# Fitting a nanobody to a helix-turn-helix regulator

A surface that mixes greasy side chains with charged ones poses a chemical problem: a binder must cover the first kind without stranding the second away from water. Here that surface belonged to a bacterial helix-turn-helix transcriptional regulator, and the binder was a nanobody. All structures and effects described were computed, not measured.

Target sequence: MFFLDAVQEKRITAIFQYMLEEMQSDYLYKYDLLRNYLQLLVHEALKITPHTISIRQQNAAERITANFFERMEREFPIDSPGRQLALRAAGDYAQALAVHVNHLNHAVREVTGKSTSTHIADRILQEAKALLRHTDWPVATIANCLGFESSNYFSGFFKKQTGHAPRHVRTHVL

Starting nanobody: QVQLVESGGGLVQAGGSLRLSCAASGSISSNYYMGWYRQAPGKQRELVAAINFIDYEFYADSVKGRFTLSRDNAKNTVYLQMNSLKPEDTAVYYCNVKSRGDYWGQGTQVTVSS

Computed backbone of the complex, before any changes:
């Protein structure tokens, strides 16, 4: 979403007006000139993006939250039964992002309305469904990959979140 | 290095209650897992209740509805409230914390008389 001030709006409007005038002209190289006006518009757009957005604590929290989600997605997909999550708790992500865990947790809750651990749990559930549907790995192997202490622990979590045992998802198209 | 000290065990009549606590000494910067295990004589150690890195609480079927976890992060302590105790709950109860290391307490005896 772009926010334009009055000066930026005038410049962009003027460039469009020059293009419209040139389209109606008999100038021998009018299409070269129109190309140059287009390049001016590209550069005006480049000036607007991160430089014109007012940077507030809200924008800083959005950057931290985006970095958290980007880093979390690097943990997935789990591509082999021998692999486990390298980052698990919110503190692990905070360390990887070089921020204090309280700052990460506050930013994520402010931007999303949910805790950091809730987001991690939601992504784990998404991966659990994918592994159950698309692999033949034992449930205990999936549980271990996703950081659960036991298959019973994982199955309890999965059933609470989905209403179904892991075996049910594996045997039914949902 | 982290040391765990369990307390709150003892002798109680069936139907009674006990509250176990597990206090961590030393620095735990990131806890992946905090769990209570128990071991009765001649049996294997079993998981009773735990909370993990996504704040999901697990309870063994034999204790669901009777046992409740809680924690006080300021005191670095986890509690196990045990209600409606049965003779079958008699065991040594161990606290386990997993973070970058795997730490165990020395255990506290819980004895439930019929």

Numbering is sequential along each chain, not by an antibody scheme. Substitutions were always in the binder, and each variant was built on and compared with the best design so far, the parent.

## CDR2 and the hydrophobic patch

The first variant combined I54R and F58L. Binder Ile54 had nestled among target Ile120, Ala121, Phe148 and Phe157, while Phe58 lay against target Asn152 and Tyr153. Modelled in complex, it was seemingly a much weaker binder, with no reliable placement on the target. Burying a charge among hydrocarbons is costly, though the two substitutions were not separated here.

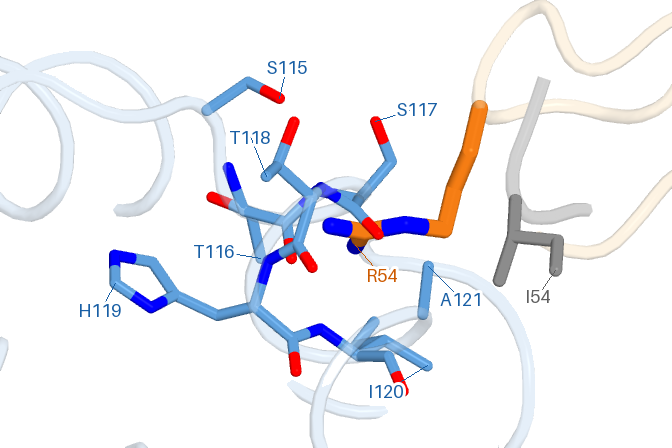
I54R laid onto the parent's pose near target Ser117, Ile120 and Ala121, with the old side chain gray, the new one orange and target residues blue. The close-ups each come from a single predicted structure, whose polar contacts are dashed; the description keeps to bonds found in a majority of the models.

Y56F removed the hydroxyl from a ring that touched target Tyr153, Gly156, Phe157 and Lys160 and hydrogen-bonded to the backbone of Gly156 and Phe157. The computed result was far tighter binding, and this became the parent. Phe56 kept the packing and a backbone hydrogen bond to Tyr153. Perhaps the hydroxyl's bonds had not repaid the cost of stripping away its water.

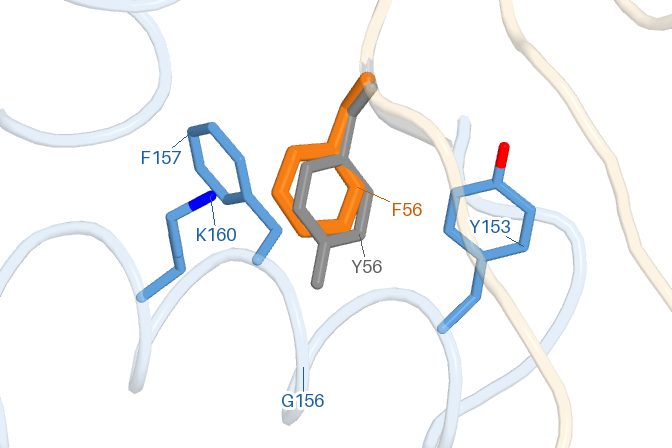
Y56F beside target Tyr153, Gly156, Phe157 and Lys160.

## Around target Glu149 and Tyr153

Y33L came with F53Y. Binder Tyr33 had rested on target Glu149 and Tyr153, and Phe53 on target Arg88, Ala89, Ile124 and Gly147. The pair likely made binding far looser, and no dependable pose emerged. Either the lost ring at 33 or a buried hydroxyl at 53 could have been responsible.

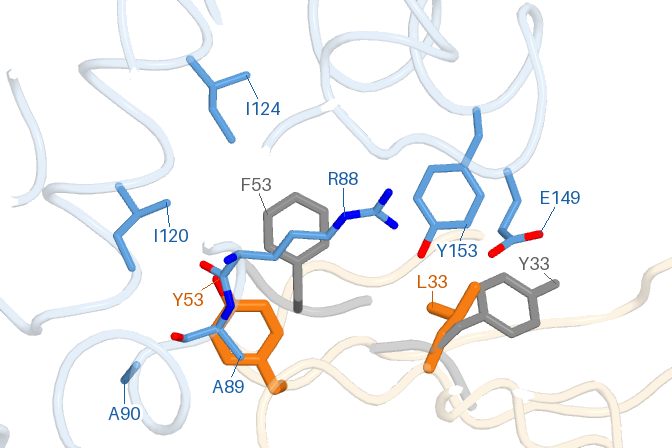
Y33L and F53Y laid onto the parent's pose near target Arg88, Ile124, Glu149 and Tyr153.

Y33R replaced the same tyrosine alone, putting a positive charge near target Glu149. The modelled variant seemed a much weaker binder and could not be placed with confidence. An opposite charge nearby was apparently insufficient, perhaps because arginine fitted poorly.

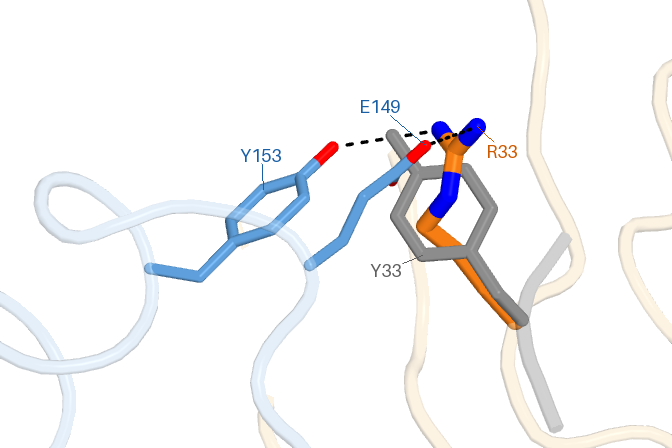
Y33R with target Glu149 and Tyr153.

Y33Q changed that tyrosine again, together with I51W at a residue that only grazed target Tyr153. The calculation gave plainly tighter binding, and both substitutions joined the parent. Gln33 touched only Glu149, and Trp51 remained marginal. Elsewhere, binder Leu47 met Tyr153, and Ser30 gained hydrogen bonds to the side chain and backbone of target Asp92. The interface may have resettled, but neither substitution could be credited alone.

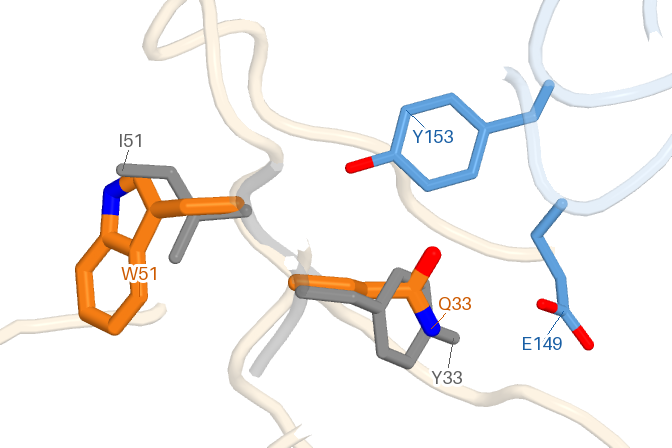
Y33Q and I51W near target Glu149 and Tyr153.

## The CDR3 periphery and the flanks of target Tyr153

D102N neutralized a CDR3 residue with no persistent target contact. It likely made the binder plainly looser than its parent. Asn102 made no lasting contact either, so the contacts did not explain the loss.

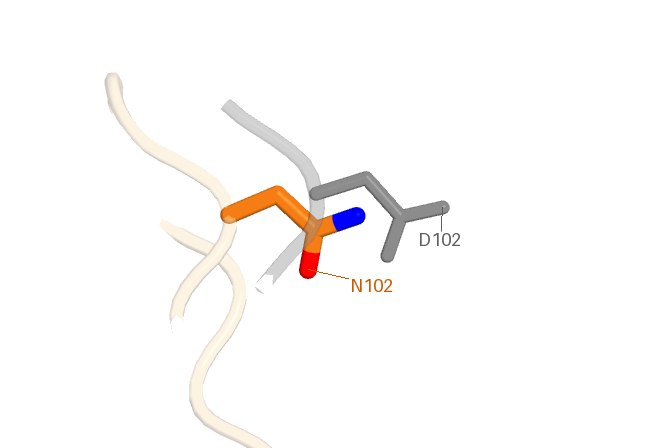
D102N, with no target residue close enough to be drawn.

N52R replaced an asparagine that lay against target Tyr153 and shared a backbone hydrogen bond with it. In the model, this was seemingly a far weaker binder, lacking a credible pose. The long, charged side chain probably could not fit where a compact amide had.

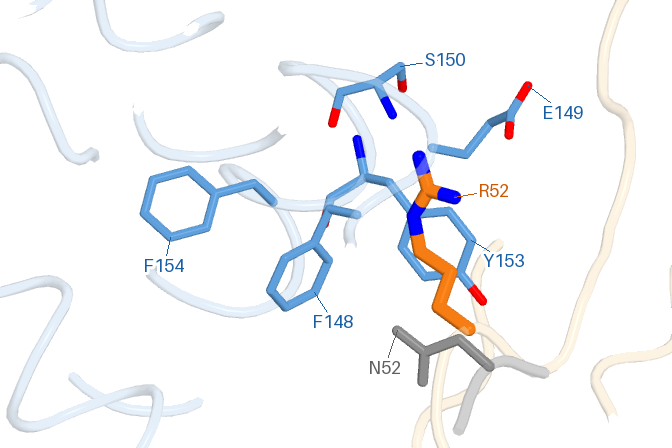
N52R laid onto the parent's pose near target Phe148, Glu149 and Tyr153.

Q33D, at the glutamine touching target Glu149, was paired with the peripheral D102N. Computed binding was much weaker. Asp33 formed a salt bridge with target Arg88, and binder Lys98 formed one with Glu149, but Ser30 lost its bonds to target Asp92 and Tyr32 left Arg88. Since D102N alone had cost less, Asp33 probably added to the damage, despite the new ion pairs.

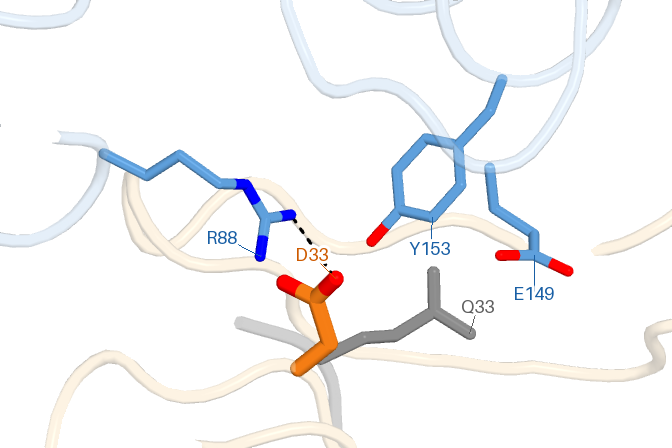
Q33D with target Arg88, Glu149 and Tyr153.

F58N put a small amide in place of the ring covering target Asn152 and Tyr153. This likely loosened binding greatly. Asn58 reached only Tyr153, and hydrogen bonds vanished from binder Ser30 to target Asp92 and from binder Arg100 to target Gln95. The ring may have steadied the whole pose.

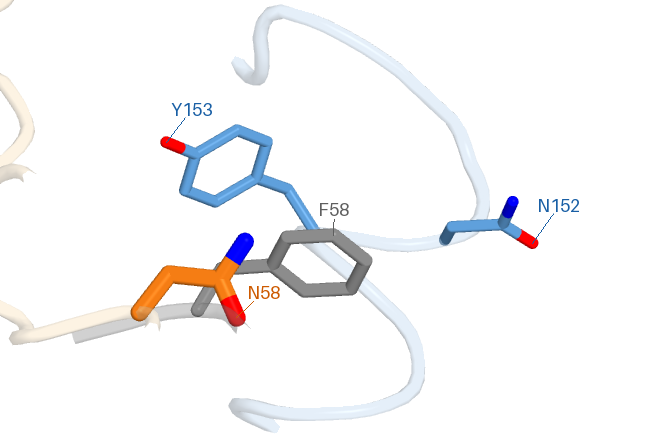
F58N beside target Asn152 and Tyr153.

F58L exchanged the same ring for an aliphatic side chain. The modelled variant again appeared far weaker. Leu58 also touched only Tyr153, and binder Ser30 lost its bond to the backbone of target Asp92. Hydrophobicity alone seemed inadequate, suggesting that a broad, flat face mattered.

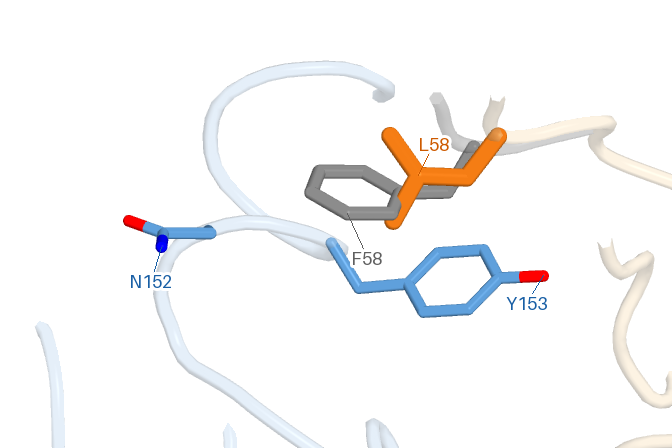
F58L beside target Asn152 and Tyr153.

## The CDR1 rim and the CDR2 core

S30T added a methyl to the serine bonded to target Asp92, while I54F enlarged the residue in the hollow by target Ile120 and Phe157. The prediction was much weaker binding, without a trustworthy pose. Crowding at either position was plausible.

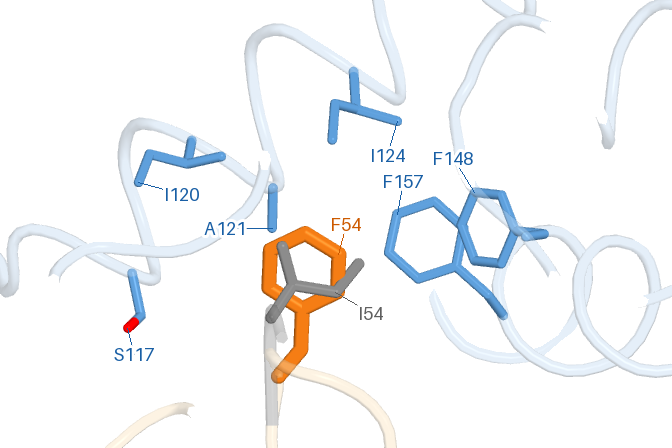
I54F among target Ile120, Ala121, Phe148 and Phe157.

N31M accompanied Y32W. Binder Asn31 had just brushed target Ala89; Tyr32 had lain against target Arg88, Ala89 and Asp92, hydrogen-bonding to the last. Together they likely made a plainly tighter binder, and both were carried forward. Met31 stayed marginal, while Trp32 retained the Arg88 packing and the Asp92 bond. Binder Ser30 gained contact with target Gly91, and Arg100 lost its bond to target Gln95. An indole can both stack on arginine and donate a hydrogen bond, which may have helped, though Y32W was never tested alone.

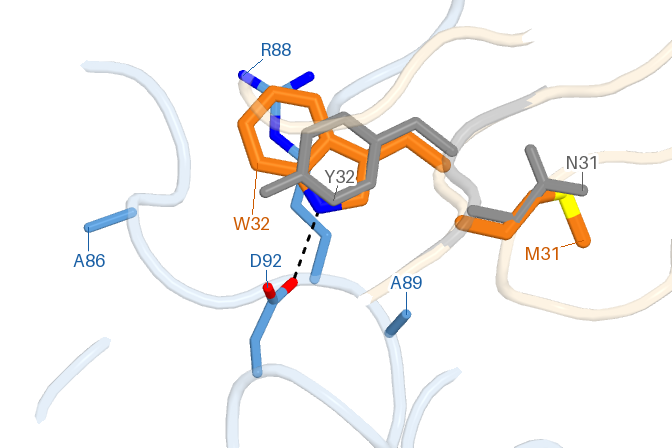
Y32W and N31M near target Ala86, Arg88, Ala89 and Asp92.

F56N removed the ring packed among target Tyr153, Gly156, Phe157 and Lys160. The model suggested a far weaker binder and offered no convincing pose. A small polar group presumably left this largely nonpolar surface poorly covered.

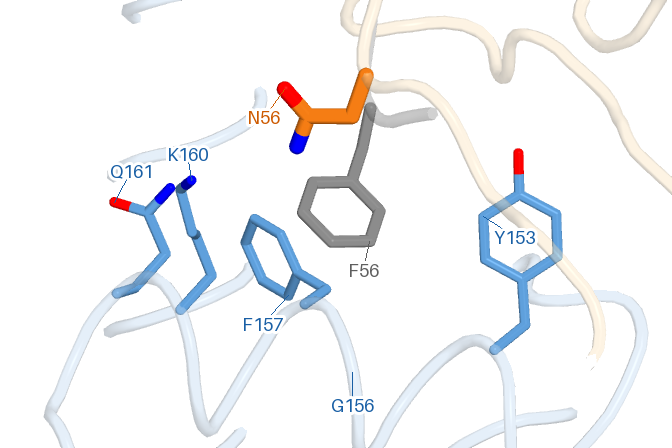
F56N laid onto the parent's pose near target Tyr153, Gly156, Phe157 and Lys160.

S30L and I54S replaced, respectively, the serine touching target Gly91 and Asp92 and the isoleucine in the hydrophobic hollow. Binding was computed to be much weaker, and the pose was uncertain. Losing a hydrogen-bonding hydroxyl, emptying the hollow, or both could account for this.

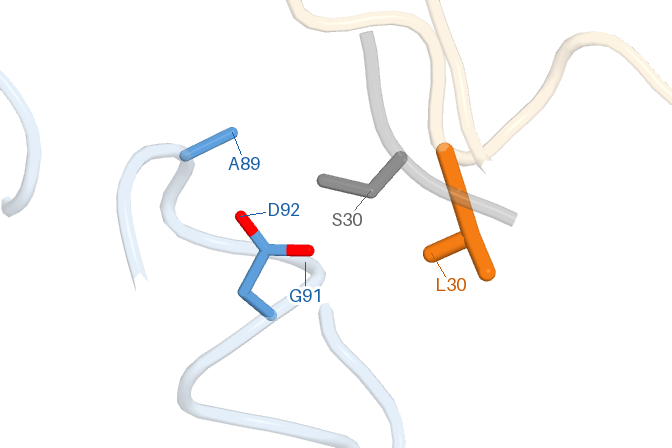
S30L laid onto the parent's pose near target Ala89, Gly91 and Asp92.

F56R with F58L removed two rings that both lay against target Tyr153. These likely made binding far looser, and no reliable complex emerged. F58L had already been damaging alone, so the share of Arg56, possibly repelled by target Lys160, remained unknown.

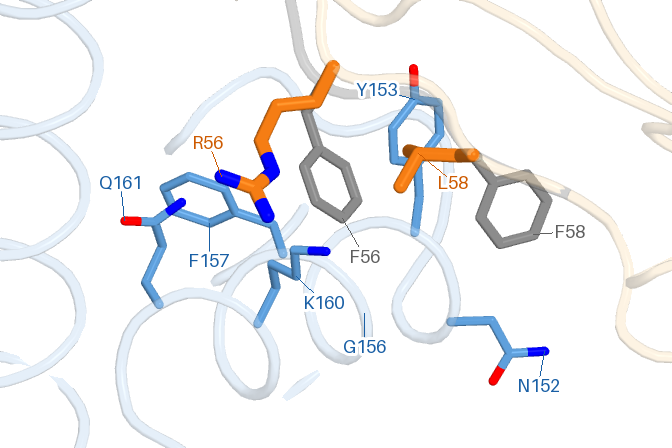
F56R and F58L laid onto the parent's pose near target Asn152, Tyr153, Phe157 and Lys160.

## What the target asks of a binder

The best design carried N31M, Y32W, Y33Q, I51W and Y56F. It had a confidently modelled interface and was predicted to bind far better than the starting nanobody.

Final nanobody: QVQLVESGGGLVQAGGSLRLSCAASGSISSMWQMGWYRQAPGKQRELVAAWNFIDFEFYADSVKGRFTLSRDNAKNTVYLQMNSLKPEDTAVYYCNVKSRGDYWGQGTQVTVSS

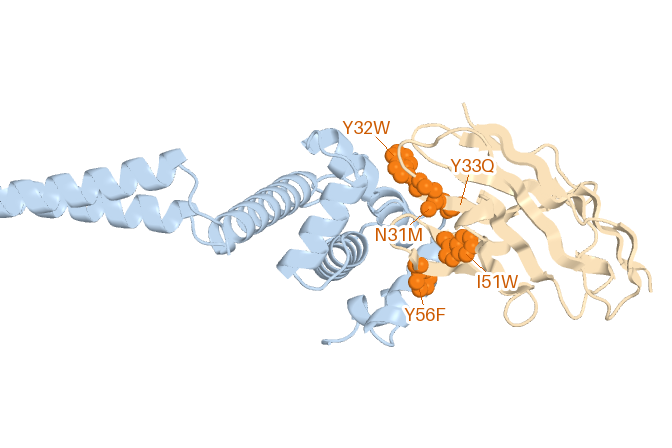
The whole final complex, with the target pale blue, the binder pale orange and side chains that differ from the start as orange spheres.

The predictions favored a nonpolar CDR2 core, with phenylalanine at 56 against target Gly156 and Phe157 and another at 58 across Asn152 and Tyr153. Binder Phe53 and Ile54 covered the patch around target Ile120, although neither was varied alone. Target Tyr153 was a hub, hydrogen-bonded through backbone atoms to binder Ala50, Asn52 and Phe56 and touched by framework Leu47.

At the rim, the favored design offered polar partners. Binder Ser30, Trp32 and Arg100 engaged target Asp92, Tyr37 bonded to target Glu149, and Asp55 to target Ser117. Neutral glutamine served at 33, in company with Trp51, and aspartate was preferred to asparagine at 102 for reasons unexplained.

The predictions argued against a hydroxyl on the ring at 56, smaller nonaromatic residues at 56 or 58, arginine at 52, and charge at 33, even where a salt bridge looked available.